# Side-chain changes in a minibinder against Blochmannia glutaredoxin

The target is glutaredoxin from Blochmannia, a member of a family of small thiol-disulfide redox proteins. The site lies along one of its helices and the loop that follows.

Target sequence: MSYDIVIYTKKNCPYCDRAKFFLVEQSLIFKEIVLSDDKSDPAYLEMYNRSKGCVTVPQVFINNNHVGGSDDLLKLGRNRKDLEQLLK

The starting design was a helical minibinder of 82 residues: DDEEEFDDPSPRVRKIFREIIRILQKILKARENGEDSEEIRKLIKQLKKLLKQLGDEEFGDFVRRIKRAVKKVLKEVEEEED

Backbone model:
Amino acid sequence: MSYDIVIYTKKNCPYCDRAKFFLVEQSLIFKEIVLSDDKSDPAYLEMYNRSKGCVTVPQVFINNNHVGGSDDLLKLGRNRKDLEQLLK
Amino acid sequence: DDEEEFDDPSPRVRKIFREIIRILQKILKARENGEDSEEIRKLIKQLKKLLKQLGDEEFGDFVRRIKRAVKKVLKEVEEEED
């Protein structure tokens, strides 16, 4: 029953807040990695590499599957079977 | 039709909201790890104080969704024990 959710965010990011709120609504636990605005931040490079080129936040990963940003996460949640499959 | 429900709360409400999320995460993690029920009760008290700070009047739909999400998590936690 364990899963791993990582979300990359920034301060003052409404889309990030929406994504985090959605995860809480699903009673899901996540790890948040808050990026600075400095692209030399190692976490920013990590996000870029894991997402194969994404430079914006939020970026959500469920069990190391790249879900995408806020809109992608909300789309995934509209079909609970798809979300549950990733959580396995 | 789904686009009509996208409202951005004020910076003050967003700050309180982020604190609520942080505490909900701590409660969920504590339950998952089987941590002490007294620690969970302290977190629940903090969460209830934050909910009072939000109020209902400024952010109708957004605040209502937050309260529903909080109620769901608390129901799951409190149904198991004290």
């Amino acid at each position: 029953m364990s899963y791993d959710i990582v979300i990359y965010t920034k301060k003052n990011c409404p889309y990030c807040d929406r994504a985090k709120f959605f995860l809480v609504e699903q009673s899901l636990i996540f790890k948040e990695i808050v990026l600075s605005d400095d692209k030399s931040d190692p976490a920013y490079l990590e996000m870029y590499n894991r997402s194969k080129g994404c430079v914006t936040v939020p970026q959500v990963f469920i069990n190391n599957n790249h879900v995408g940003g806020s809109d992608d996460l909300l789309k995934l949640g509209r079909n609970r079977k798809d979300l549950e499959q990733l959580l396995k | 039709d789904d686009e009509e429900e996208f409202d951005d709360p004020s910076p003050r409400v967003r700050k309180i909201f982020r604190e609520i999320i942080r505490i909900l995460q701590k409660i969920l993690k504590a339950r998952e790890n089987g941590e002490d029920s007294e620690e969970i009760r302290k977190l629940i008290k903090q969460l209830k104080k934050l909910l009072k700070q939000l109020g209902d009047e400024e952010f109708g739909d957004f605040v209502r969704r937050i309260k529903r999400a909080v109620k769901k998590v608390l129901k799951e936690v409190e149904e198991e024990e004290d």

The target helix presents D17, R18, K20, F21, V24 and E25, and the loop adds S27, L28, I29 and F30. At the start, binder helix 2 ran along both, with F17, I21, L24 and L28 making packing contacts. Binder helix 4 faced target F21 and E25, and F6 of binder helix 1 rested on target R18.

All structures and changes in binding described here were computed, and none was measured. Each trial was built on and compared with the working design, meaning the best one so far.

## Trial 1: K29->Q

K29->Q was predicted to be neutral, so the working design stayed as it was. Lysine and glutamine at this helix 2 position both packed against target I29. The positive charge was apparently dispensable, as one might expect beside a hydrocarbon side chain.

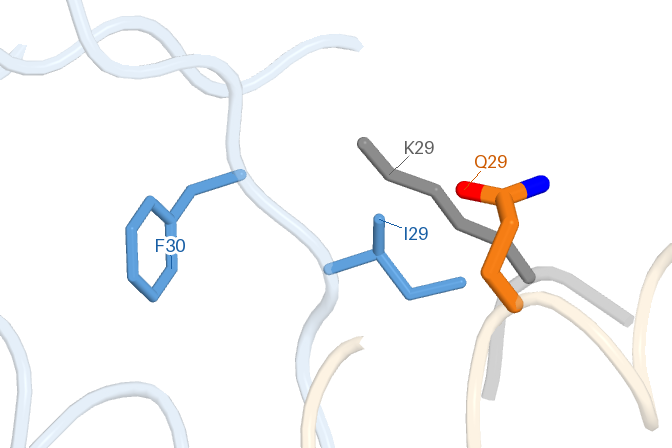
K29->Q beside target I29 and F30, with the old side chain gray, the new one orange and target residues blue, as in all the close-ups. Dashes in these pictures mark polar contacts in a single prediction; some don't hold up in repeat predictions, and the text doesn't count them.

## Trial 2: D8->E/L28->I

This pair was disfavored by the calculation and dropped. Binder position 8, in a loop, had no lasting target contact in either form. On helix 2, L28 had touched target S27 and I29, whereas isoleucine kept only target I29, and the binder shifted. Branching close to the backbone may have fitted less well, though the two changes were not tested separately.

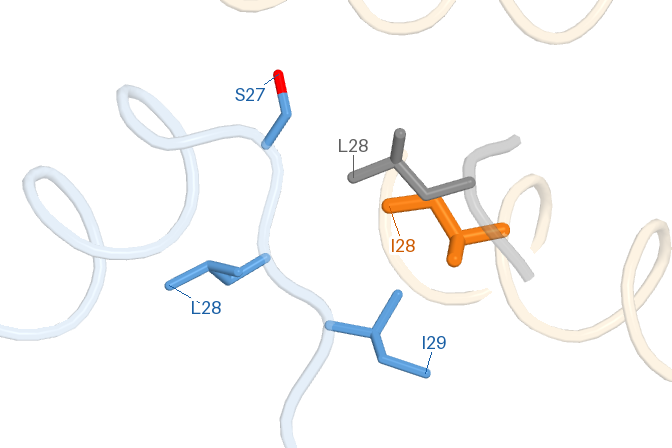
L28->I with target S27, L28 and I29.

## Trial 3: R14->F

R14->F came out behind in the prediction. The helix 2 arginine had only grazed target N12, P14 and D17, while phenylalanine packed on D17. An aromatic ring is a poor partner for a carboxylate, which may explain why closer contact did not help.

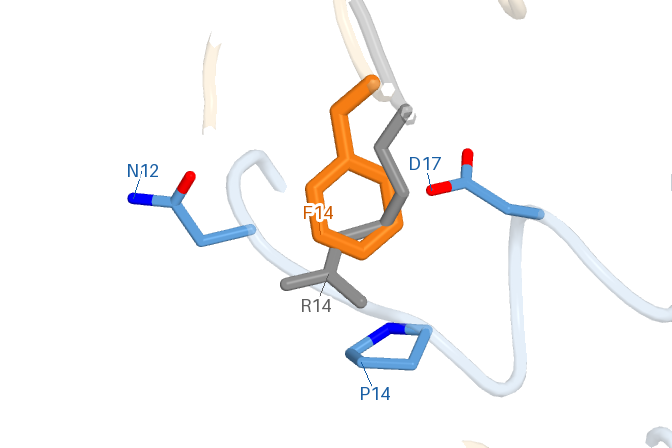
R14->F near target N12, P14 and D17.

## Trial 4: D2->E/R18->K

The calculation ranked D2->E/R18->K worse. Binder R18, on helix 2, had formed a salt bridge with target D17, but lysine merely brushed target K11. On helix 1, the new E2 packed against and hydrogen-bonded to target Y15, which aspartate had not done. Losing the bridge plausibly outweighed that gain, since lysine keeps arginine's charge without its reach or its broad hydrogen-bonding head.

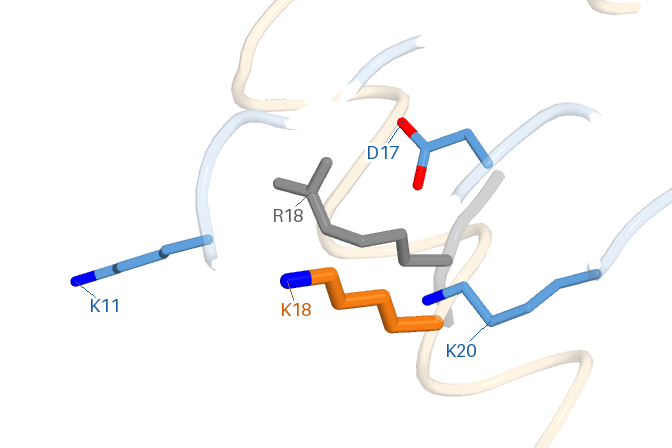
R18->K with target K11, D17 and K20.

## Trial 5: L24->P/R65->E

This variant was predicted to bind more weakly. Proline still touched target V24, but it tends to distort a helix. Binder R65, on helix 4, had packed on target F21 and paired with target E25, and glutamate did neither, only skimming target R18. The binder moved, and its R18 lost the bridge to target D17. Either change could have been responsible.

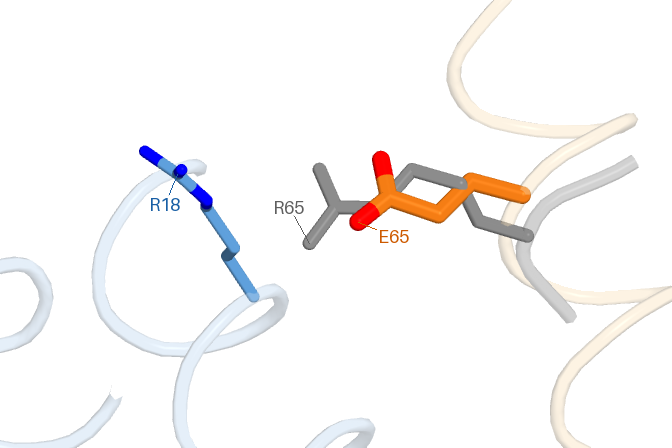
R65->E near target R18, with the old binder laid onto the new pose.

## Trial 6: F6->E

F6->E made no appreciable difference to the prediction and was not kept. The phenylalanine had lain against target R18, while glutamate found no steady partner despite its complementary charge. That helix 1 contact seemed to be worth little.

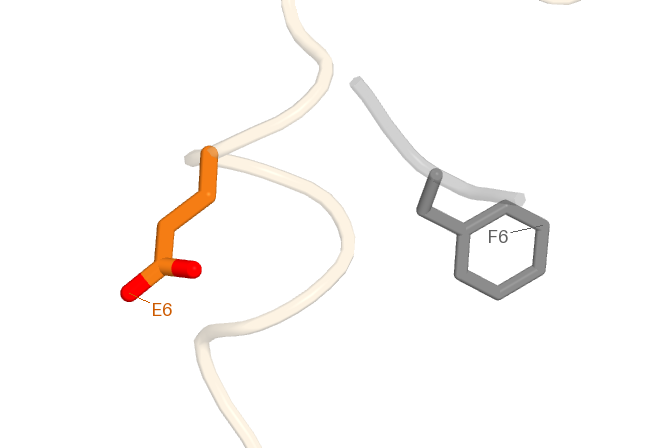
F6->E, with the old binder laid onto the new pose and no target residue close enough to draw.

## Trial 7: L24->M/I66->V

L24->M/I66->V came out ahead in the prediction and became the working design. Binder M24 still packed on target V24, and V66 on helix 4 still packed on target F21. Elsewhere, binder I21 lost touch with target V24, and binder E76 gained a hydrogen bond to target S27. That bond had also appeared in neutral and disfavored variants, so the contacts do not clearly explain the gain.

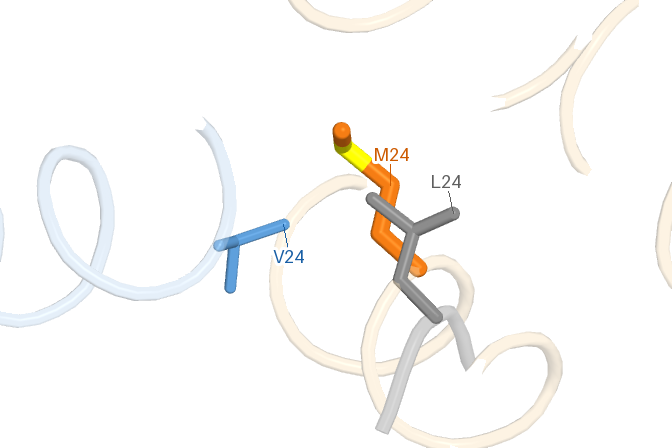
L24->M against target V24.

## Trial 8: R14->K/Q25->E/R31->Q

These helix 2 changes were strongly disfavored by the calculation. No reliable binding arrangement emerged, so only the old contacts can be read. Binder R14 had no steady partner and R31 barely reached target S27, but Q25 had packed on target V24 and F30. A charge on that nonpolar patch is a likely culprit, although it was not tested alone.

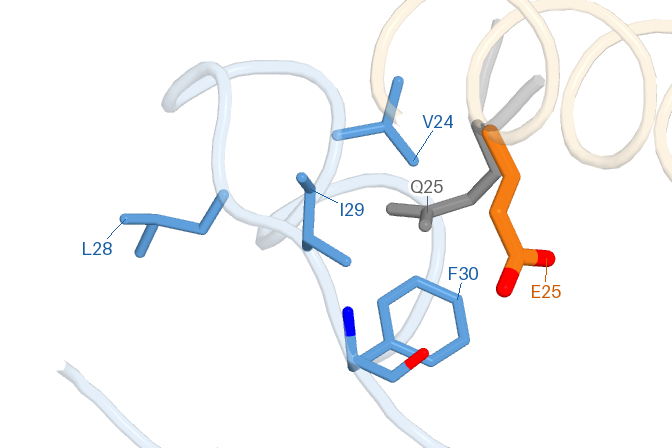
Q25->E with target V24, L28, I29 and F30, the variant laid onto the earlier design's pose.

## Trial 9: E4->P/I21->F

E4->P/I21->F ranked far worse, and the binder could not be placed with confidence. Its E4, on helix 1, had been near the like-charged target D71, while its I21 had packed on target K20 and F21. A bulky ring may have crowded the middle of the interface, or proline may have disturbed helix 1.

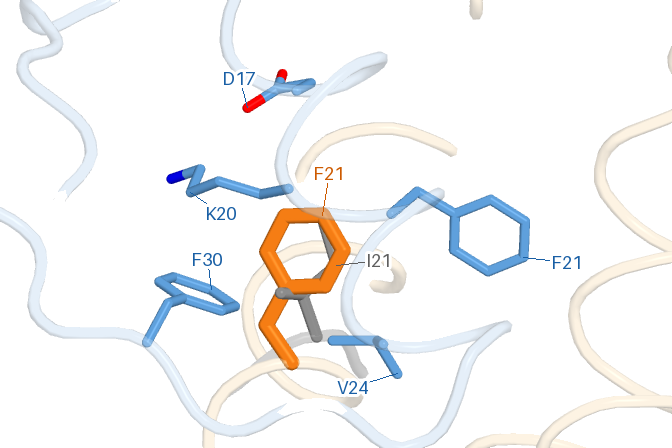
I21->F among target D17, K20, F21, V24 and F30.

## Trial 10: L28->H/R65->N

Much weaker binding was predicted for L28->H/R65->N, again without a trustworthy pose. Binder L28 had covered target V24 and S27, and binder R65 had engaged target F21 and E25. Histidine is more polar than leucine, and asparagine is short and uncharged, so both helices may have lost their fit at once.

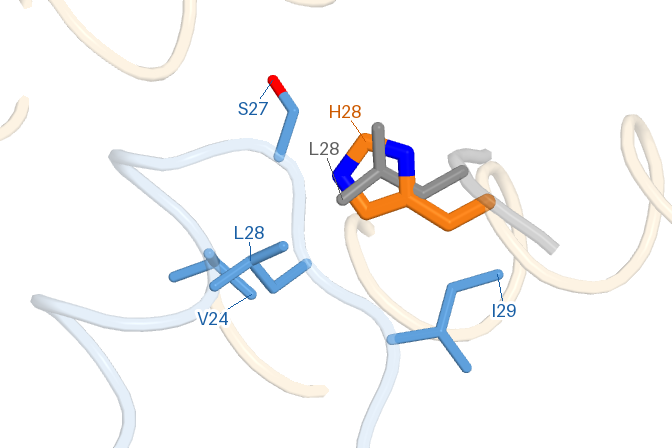
L28->H with target V24, S27, L28 and I29.

## Trial 11: K29->I/K49->R/K72->R

This combination was predicted to be beneficial and was carried forward. Binder I29 packed on target I29, as lysine had, but now with a wholly nonpolar side chain. Position 49 on helix 3 stayed out of contact. On helix 4, K72 had hydrogen-bonded to the backbone of target E25, which arginine only grazed. The better hydrophobic match is a reasonable explanation, though unproven.

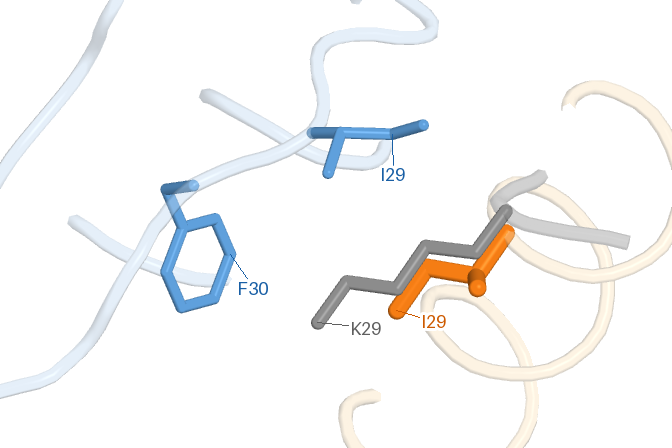
K29->I beside target I29 and F30.

## Trial 12: F6->Y/Q25->F

The calculation favored F6->Y/Q25->F, making it the new working design. Binder Q25 had packed on target F30 and hydrogen-bonded to its backbone. Phenylalanine gave up that bond but spread across target V24, I29 and F30. Binder Y6 rested on target R18, a contact that F6 had by then lost.

Binder M24 and V70 also gained packing on target F21, while binder R65 lost its bridge to target E25. Wider nonpolar coverage probably made up for the missing polar contacts, but neither change can take sole credit.

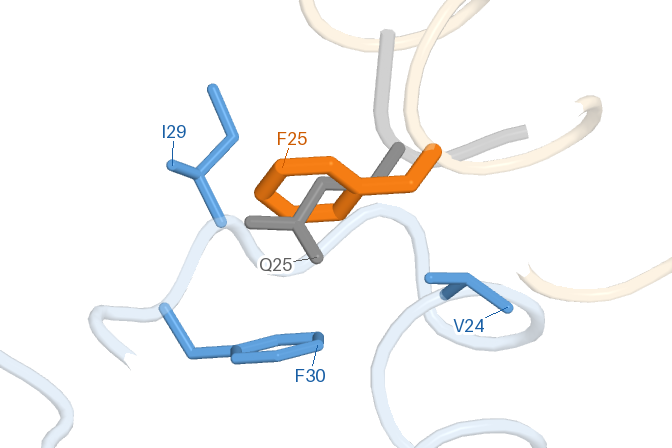
Q25->F against target V24, I29 and F30.

## Trial 13: R18->A/M24->L/I29->F

This set fell behind in the prediction and was discarded. Alanine could not maintain binder R18's packing and salt bridge with target D17. Binder L24 retained methionine's contacts with target F21 and V24, but binder F29 hardly reached target I29, and binder V70 left target F21. The lost bridge echoed trial 4, though here it was one loss among several.

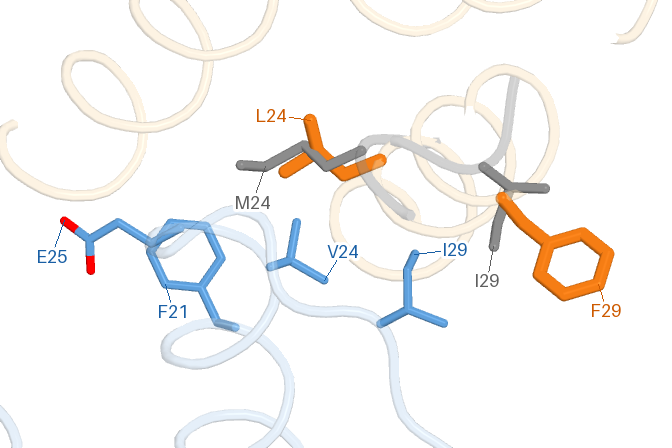
M24->L and I29->F with target F21, V24, E25 and I29.

## Trial 14: Y6->S/F25->I

Y6->S/F25->I was predicted to be severely deleterious. Serine lost the contact with target R18. Binder I25 still touched target V24 and F30 but missed target I29, which also lost contact with binder I29. Binder I21 came off target K20 as well. Since position 6 had mattered little in trial 6, the smaller, branched residue at 25 was the likelier cause.

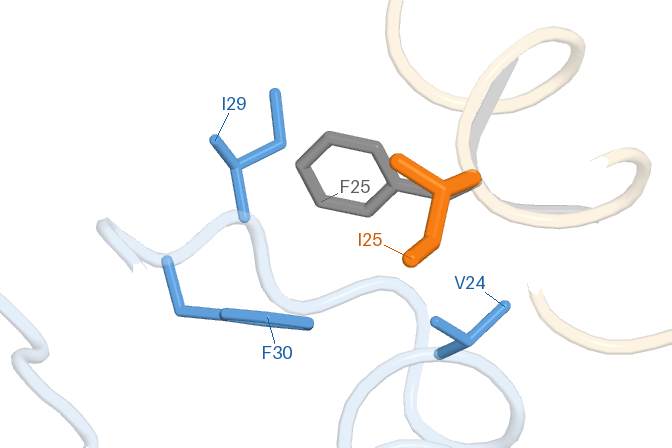
F25->I with target V24, I29 and F30.

## Trial 15: F25->N/A69->V

The prediction put F25->N/A69->V below the working design. Asparagine reached only target F30, and binder M24 and V70 lost their packing on target F21. On helix 4, valine touched target F21 and E25 just as alanine had, while binder R72 swapped a salt bridge to target E25 for a backbone hydrogen bond. Reduced coverage by position 25 again seemed the more probable cost.

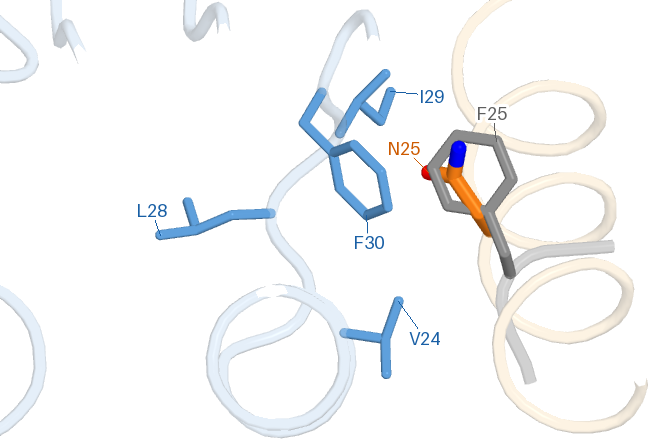
F25->N with target V24, L28, I29 and F30.

## Trial 16: A69->R

A69->R was predicted to bind more tightly and was adopted. Arginine kept alanine's packing on target F21 and E25 and added a salt bridge to E25, against which binder V73 now also packed. As a lone change, it clearly accounted for the gain. It probably suited the spot because its long stem can lie against a ring while its charged tip reaches a carboxylate.

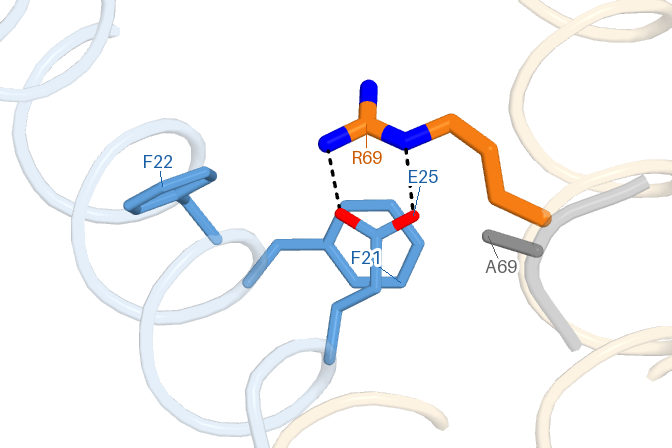
A69->R with target F21, F22 and E25.

## Trial 17: E4->P/V70->Y/V73->L

E4->P/V70->Y/V73->L ranked worse and was not retained. Binder E4 had only skimmed target R18 and L74, and proline made no steady contact. Binder V70 and V73 had packed on target F21 and E25, respectively, yet neither larger replacement stayed on the target. The binder shifted, bringing its F62 onto target F21, while its R69 lost both that ring and the bridge to target E25. The added bulk may have pushed helix 4 out of position.

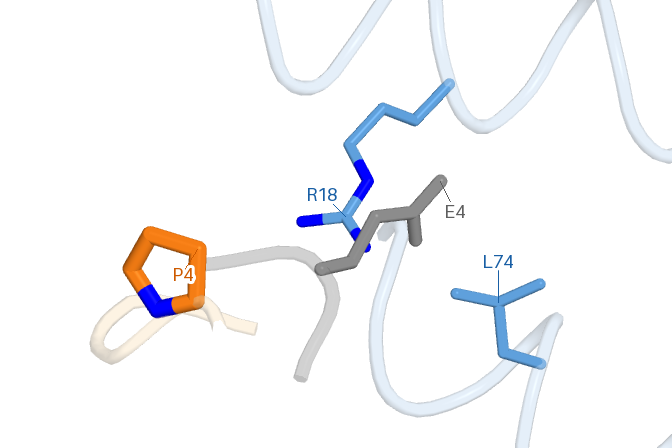
E4->P near target R18 and L74.

## The final design

The best design overall came from trial 16 and carried F6->Y/L24->M/Q25->F/K29->I/K49->R/I66->V/A69->R/K72->R. It ranked far better than the start in the calculation, and its interface was predicted with confidence.

Final sequence: DDEEEYDDPSPRVRKIFREIIRIMFKILIARENGEDSEEIRKLIKQLKRLLKQLGDEEFGDFVRRVKRRVKRVLKEVEEEED

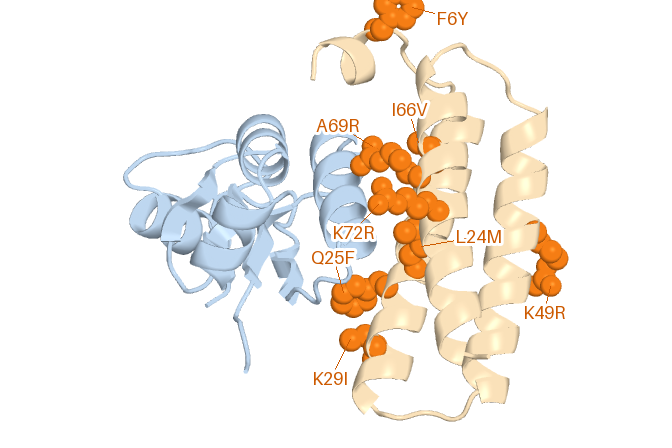
The final complex, with the target pale blue, the binder pale orange and side chains that differ from the start shown as orange spheres.

## What this target wants from a binder

The predictions favor a nonpolar stripe along binder helix 2. F17, I21 and M24 covered target F21 and its neighbors, while F25, L28 and I29 continued over target V24 and the loop. Position 25 did best with an aromatic ring spanning target V24, I29 and F30, and positions 21, 28 and 29 with aliphatic side chains.

They also favor arginines at binder positions 18 and 69, paired with target D17 and E25, and compact valines at 70 and 73 beside target F21 and E25.

The calculation disfavored phenylalanine at binder position 14. Other changes to avoid were tested only in combination, so the evidence is weaker: replacing binder R18, proline in helix 2, glutamate or a smaller residue at 25, aromatic rings at 21, 28 or 29, and extra bulk at 70 and 73.